# Mutating a minibinder against a single-stranded DNA-binding protein

The target was the single-stranded DNA-binding protein from Thermoleophilia.

Target sequence: MSTSGPAVNSITLVGHLTSDPVLRNLQDGRSVCDMRLAVNDPRDQPPLYIDVATFGASAEACAKYLAKGRQIAVTGRLLYREWEADDGTRRSKHQVVGRVRFGARPDDAGQPADTEQPAESESEVEAF

Starting binder sequence: SKYAESMFRFAKRLVDEGYKKNPAHFSGFKKFFDREYARQRKAFRSGKISEREFDAQAIKMHNLTLEMIDSQ

Folding the sequences together gives this model.
Amino acid sequence: MSTSGPAVNSITLVGHLTSDPVLRNLQDGRSVCDMRLAVNDPRDQPPLYIDVATFGASAEACAKYLAKGRQIAVTGRLLYREWEADDGTRRSKHQVVGRVRFGARPDDAGQPADTEQPAESESEVEAF
Amino acid sequence: SKYAESMFRFAKRLVDEGYKKNPAHFSGFKKFFDREYARQRKAFRSGKISEREFDAQAIKMHNLTLEMIDSQ
Repeated sequence: MSTSGPAVNSITLVGHLTSDPVLRNLQDGRSVCDMRLAVNDPRDQPPLYIDVATFGASAEACAKYLAKGRQIAVTGRLLYREWEADDGTRRSKHQVVGRVRFGARPDDAGQPADTEQPAESESEVEAF
Repeated sequence: SKYAESMFRFAKRLVDEGYKKNPAHFSGFKKFFDREYARQRKAFRSGKISEREFDAQAIKMHNLTLEMIDSQ
């Protein structure tokens, strides 16, 4: 038996990126993509802002195909991270690590206010 | 579209790598993926679907590829 009892740590979020993803590599060569997610509250509370990381092929895809404003779904774990910054200070944050799925691209900005535009917008597909 | 083509090619690479490592898990999916990619690209190039529709299909196939990878 382990020295601790059972634990559950599972989180699922859908939200939008607040900035462009940032790709980096770990010492063992694995890719990591760092993102920051805003999750709106249905009861009009302030949004949740949370850092998200994903690894490997998912990280490469996120860095290549996502940008500020894109919707994503993340399923994973909520973790507490500490590290020492380059200036020697101790830093910490909470972070979600997990799997990412891409949401639909943002609404087509080329859709004019003009009422003559054909109504073929139903071609956009939810990616979840 | 450059976006969709890039995304399909990236996902194709993942599918092919998965098939090499785990052919039993990926064999059916690889056939489906290759057929669907060819069909969607042909439809886009012939004007049957819009750039936006082609992008949406690329996103769908990418997410599905990640699901296949995650389920092995």

All structures and binding effects described here are computed estimates that only experiments could confirm.

## Helix 1 and the target's Tyr65

The first mutant changed the binder's Met7 to Leu. Methionine lay against the target's Tyr65 and Phe102, and its backbone hydrogen-bonded to Tyr65. The mutant was predicted to bind more tightly and became the working design. Leucine kept only the packing against Tyr65, so the contacts did not explain the gain.

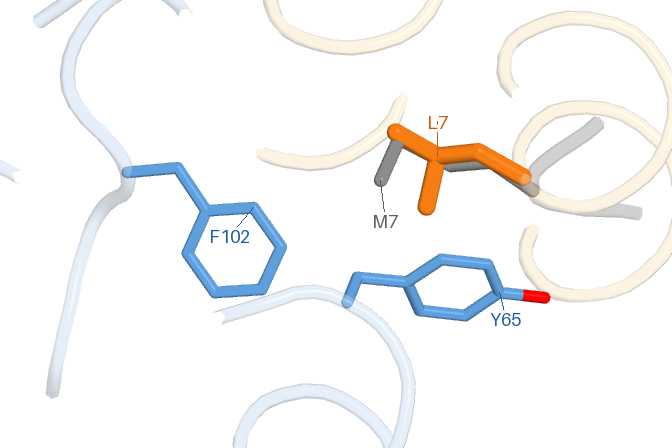
Met7 to Leu, with the old side chain gray, the new one orange, and the target's Tyr65 and Phe102 blue. Here and below, any dashes link polar atoms that lie close in one sampled model; some don't hold up in repeat predictions, and the text doesn't count them.

Phe10 to Tyr added a hydroxyl to a binder ring resting on the target's Glu60, Ala61 and Tyr65. This mutant scored far below the working design. It had no reliable modelled pose, but the hydroxyl may have been hard to accommodate in a closely packed spot.

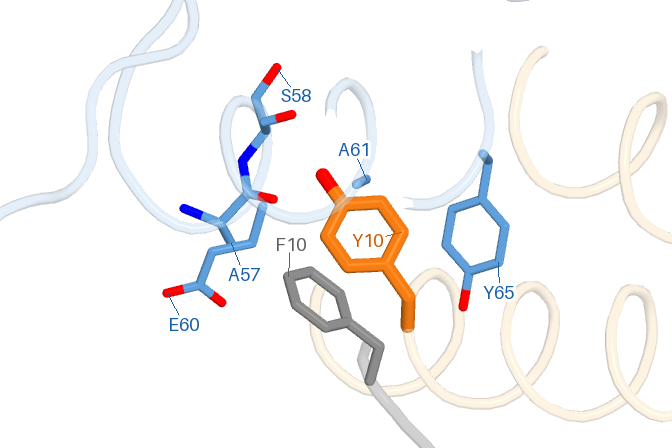
Phe10 to Tyr beside the target's Glu60, Ala61 and Tyr65.

The binder's Tyr3 touched the target's Tyr65 and Arg105 and hydrogen-bonded to Arg70 and the Tyr65 backbone. With Tyr3 to Gln, the binder was predicted to bind far more weakly and could not be placed with confidence. Glutamine can form hydrogen bonds, so the missing aromatic surface was the likelier problem.

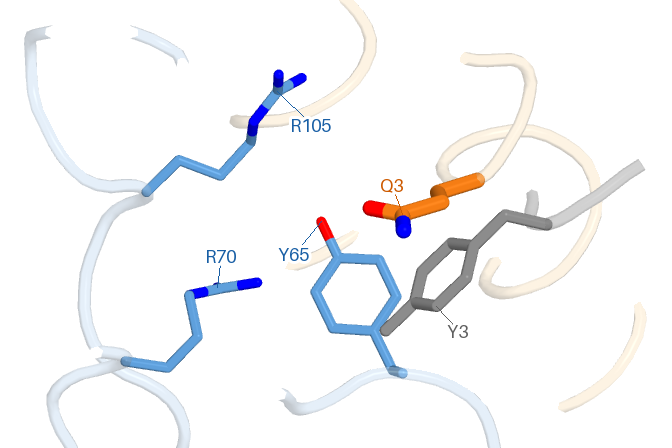
Tyr3 to Gln with the target's Tyr65, Arg70 and Arg105.

## Hydrogen bonds to the target's backbone

On binder helix 3, Asn63 to Ile replaced a residue that leaned on the target's Arg101 and hydrogen-bonded to the backbone of Phe102. The mutant was predicted to bind much worse, and its position on the target was uncertain. Isoleucine's side chain cannot make that hydrogen bond, which probably contributed.

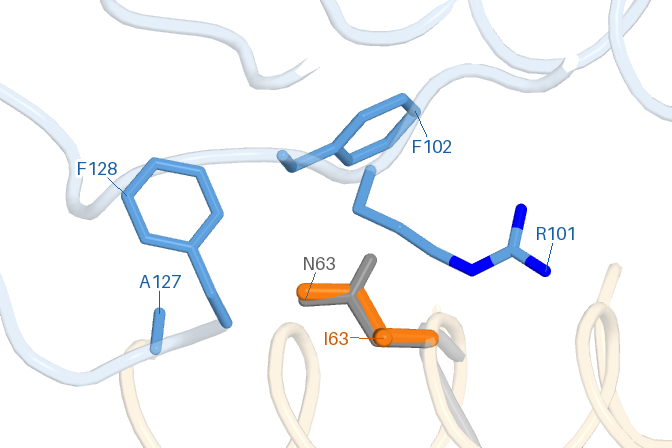
Asn63 to Ile, overlaid on the earlier pose, near the target's Arg101 and Phe102.

Tyr3 to Phe removed the hydroxyl from the binder residue bonded to the target's Arg70 and Tyr65 backbone. It scored about level with the working design and was not kept. The hydrogen bonds vanished, but the ring still met Tyr65 and Arg105, and the binder's Leu7 now reached the target's Phe102. Alongside the glutamine result, this suggested that the ring mattered more than the hydroxyl.

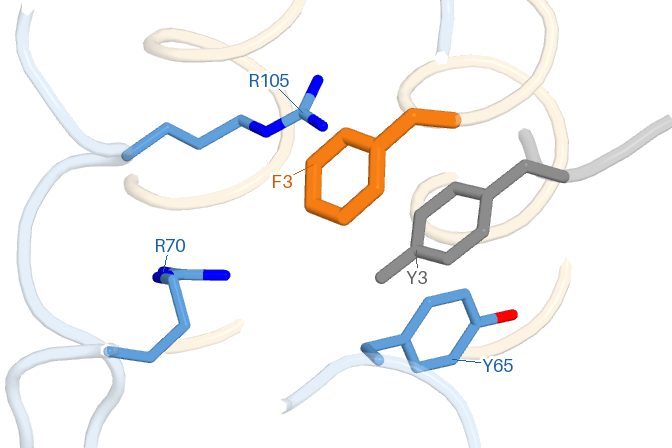
Tyr3 to Phe with the target's Tyr65, Arg70 and Arg105.

## Helix 2

Glu36 to Gln neutralized a binder residue that had no consistent contact with the target. The mutant was predicted to bind better and was carried forward. Glutamine made no lasting contact either, and although the binder shifted on the target, no direct interaction accounted for the improvement.

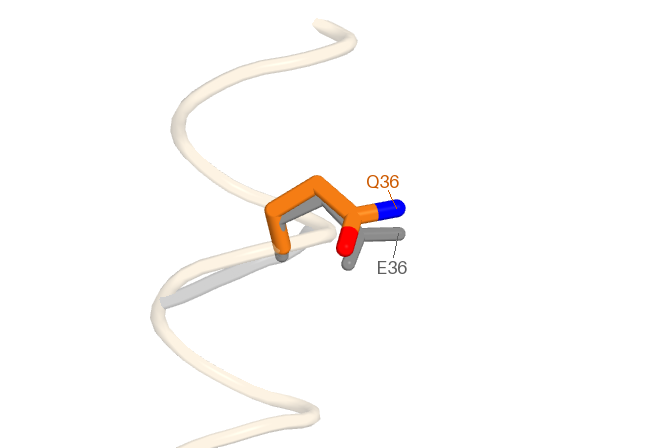
Glu36 to Gln, with no target residue near enough to draw.

## Helix 3 and the target's Arg101

Glu67 to Val replaced a binder side chain that lay along the target's Arg101 and formed a salt bridge with it. The mutant scored far below the working design and yielded no trustworthy pose. Valine, short and uncharged, was presumably a poor partner for arginine.

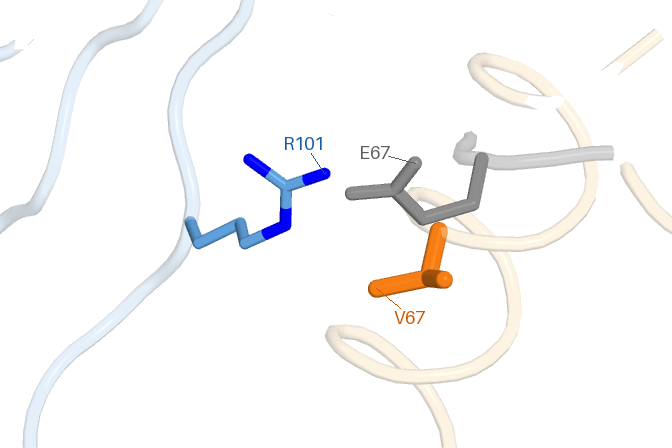
Glu67 to Val beside the target's Arg101.

The binder's neighboring Leu66 also rested on Arg101. The Leu66 to Phe mutant was predicted to bind far more tightly and became the working design. The binder shifted, the new ring settled against the target's Ala57 and Ser58, and the binder's Asp70 lost its salt bridge to the target's Arg99. The small alanine and serine side chains may have left room for a broad nonpolar group to pack closely.

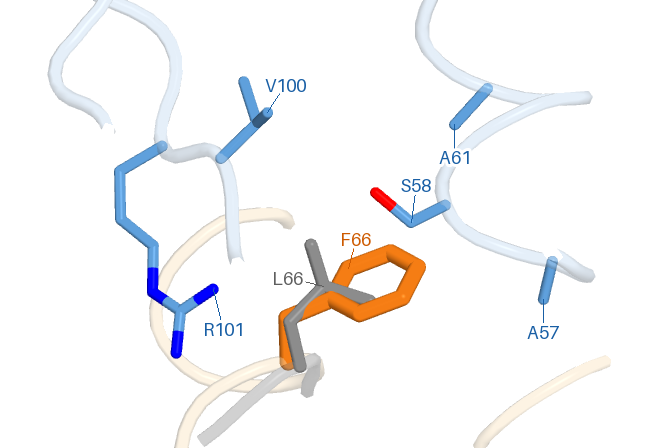
Leu66 to Phe among the target's Ala57, Ser58, Ala61 and Arg101.

Phe66 to Met swapped that ring on Ala57 and Ser58 for a flexible nonpolar chain. The mutant was predicted to bind about as well, and phenylalanine stayed. Methionine still touched the target's Ser58, suggesting that nonpolar reach mattered more than aromaticity.

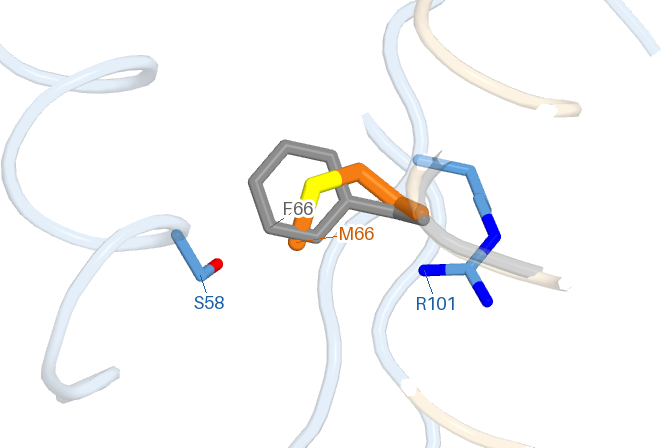
Phe66 to Met near the target's Ser58 and Arg101, with the old binder overlaid on the new pose.

## Around the target's Tyr65 and Arg105

Ser6 to Ala altered a binder residue that packed against the target's Tyr65 and hydrogen-bonded to it through both backbone and side chain. The mutant was predicted to bind much more weakly. Alanine preserved the packing and the backbone bond, pointing to the serine hydroxyl's bond as the important loss.

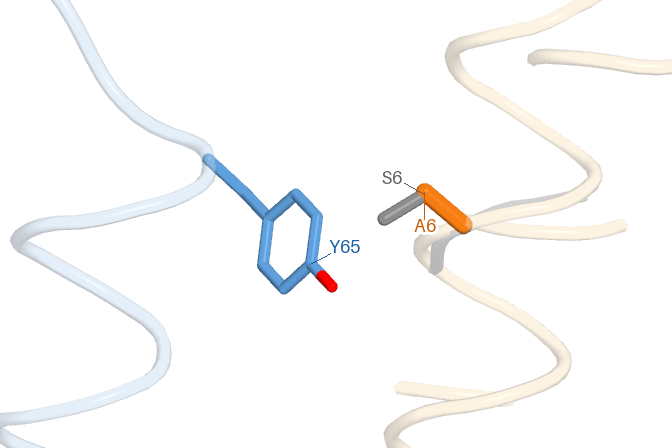
Ser6 to Ala beside the target's Tyr65, with the old binder overlaid on the new pose.

Leu7 to Met restored the binder's original residue where leucine touched the target's Tyr65. The mutant scored about the same as the working design, so leucine remained. Methionine added contact with the target's Phe102. Leucine's earlier advantage did not reappear, perhaps because the intervening mutations had moved the binder.

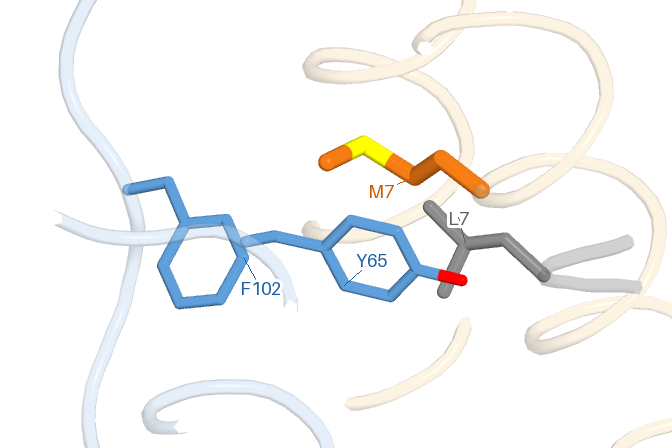
Leu7 to Met with the target's Tyr65 and Phe102.

Asp55 to Asn removed the charge from a binder residue that sat against the target's Arg105 in a salt bridge. The mutant was predicted to bind about as tightly and was not adopted. The pose shifted and asparagine only grazed Arg105, so this salt bridge appeared dispensable.

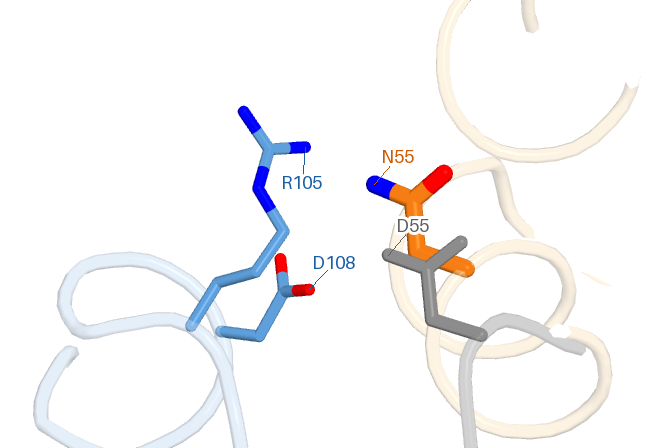
Asp55 to Asn near the target's Arg105 and Asp108.

## Between the target's helix and strand

Phe66 to Tyr put a hydroxyl on the binder ring lying against the target's Ala57 and Ser58. The mutant was predicted to bind far worse. Tyrosine lay instead on the target's Arg99 and Val100, and the binder's Asp70 regained its salt bridge to Arg99. The polar tip probably did not fit where phenylalanine had sat.

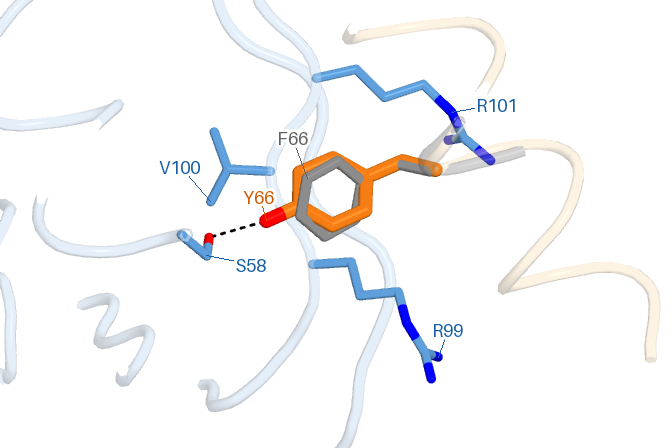
Phe66 to Tyr near the target's Ser58, Arg99 and Val100, with the old binder overlaid on the new pose.

Phe66 to Glu exchanged the same ring for a negative charge. This mutant scored below the working design. Glutamate touched the target's Arg101, and both it and the binder's Asp70 formed salt bridges with the target's Arg99. Those pairings apparently could not replace nonpolar packing on the target's helix.

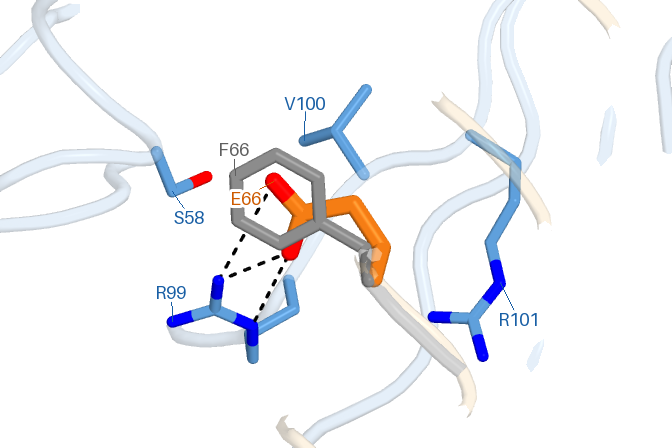
Phe66 to Glu near the target's Ser58, Arg99 and Arg101, with the old binder overlaid on the new pose.

## Around the target's Phe102 and Arg101

Leu7 to His placed a polar ring where the binder's leucine met the target's Tyr65. The mutant was predicted to bind far more weakly. Histidine touched Tyr65 and Phe102, and in the shifted pose the binder's Phe66 reached the target's Ala61. However, the binder's Tyr3 and Ser6 stopped packing against Tyr65, and Tyr3 lost its bond to that residue's backbone. Disturbing these neighbors likely outweighed the new contacts.

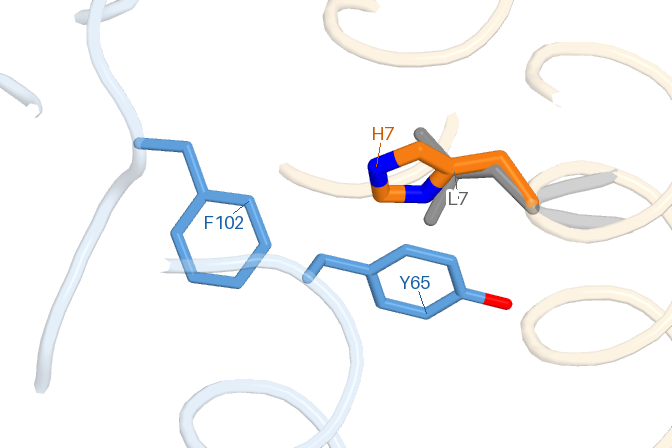
Leu7 to His with the target's Tyr65 and Phe102, with the old binder overlaid on the new pose.

Asn63 to Glu introduced a longer, charged side chain where the binder touched the target's Arg101 and bonded to the Phe102 backbone. The mutant scored far below the working design, with no dependable pose. Like isoleucine, glutamate lacks a side-chain hydrogen-bond donor, which could explain both results.

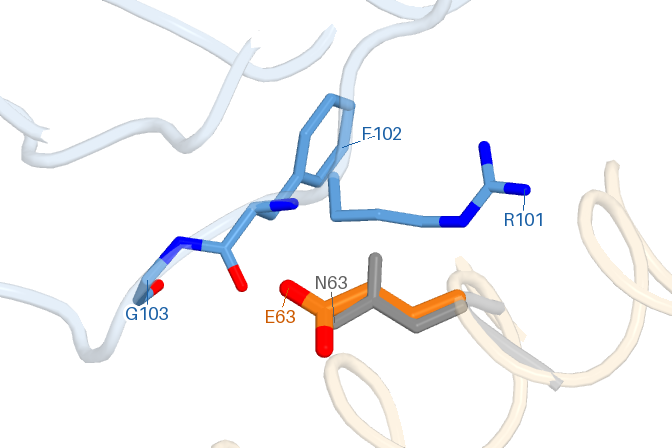
Asn63 to Glu, overlaid on the earlier pose, near the target's Arg101, Phe102 and Gly103.

Glu67 to Trp replaced the binder's salt-bridging glutamate at the target's Arg101 with a bulky ring. The mutant was predicted to bind much worse. Tryptophan hardly reached Arg101, though the binder's Asp70 recovered its salt bridge to the target's Arg99. As with valine, losing the charge pair at position 67 was the likely cause.

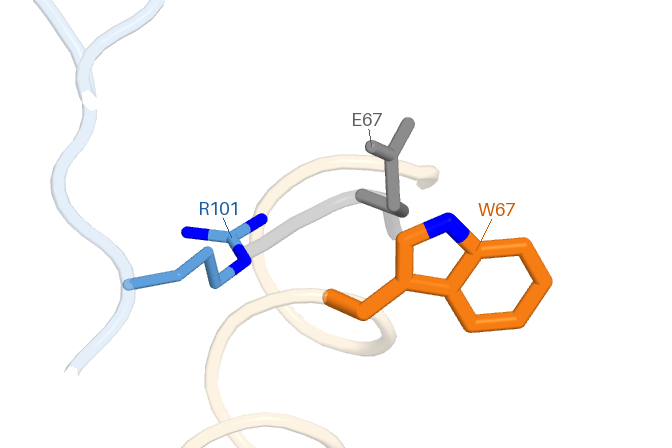
Glu67 to Trp beside the target's Arg101.

## The whole interface

The best design combined Met7 to Leu, Glu36 to Gln and Leu66 to Phe. It was predicted to bind far more tightly than the starting binder, and its interface was modelled with confidence.

Final binder sequence: SKYAESLFRFAKRLVDEGYKKNPAHFSGFKKFFDRQYARQRKAFRSGKISEREFDAQAIKMHNLTFEMIDSQ

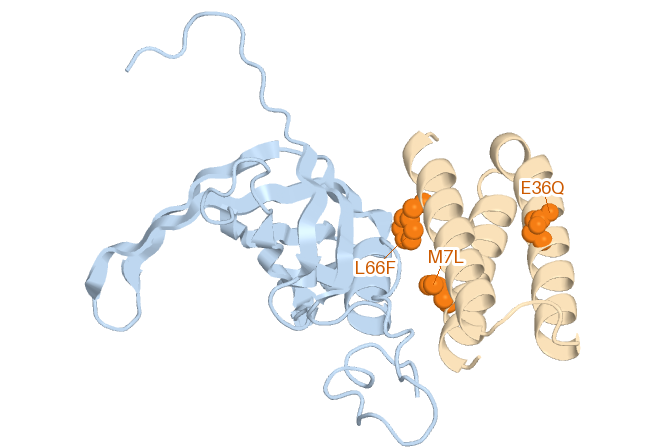
The final complex, with the target pale blue, the binder pale orange and the mutated side chains as orange spheres.

On binder helix 1, the predictions favored a close fit around the target's Tyr65: an aromatic ring at position 3, a serine hydroxyl at 6, leucine or methionine at 7, and phenylalanine rather than tyrosine at 10.

On binder helix 3, they favored asparagine at 63 to bond with the target's Phe102 backbone, phenylalanine or methionine at 66 to reach the target's helix at Ser58, and glutamate at 67 to pair with the target's Arg101. A charge at binder position 55 seemed optional, and glutamine was preferred at 36 on helix 2 for no clear reason.

The predictions argued against putting polar groups at binder positions 7, 10 and 66, removing the ring at 3, and giving up the side-chain hydrogen bonds at 6 and 63 or the salt bridge at 67.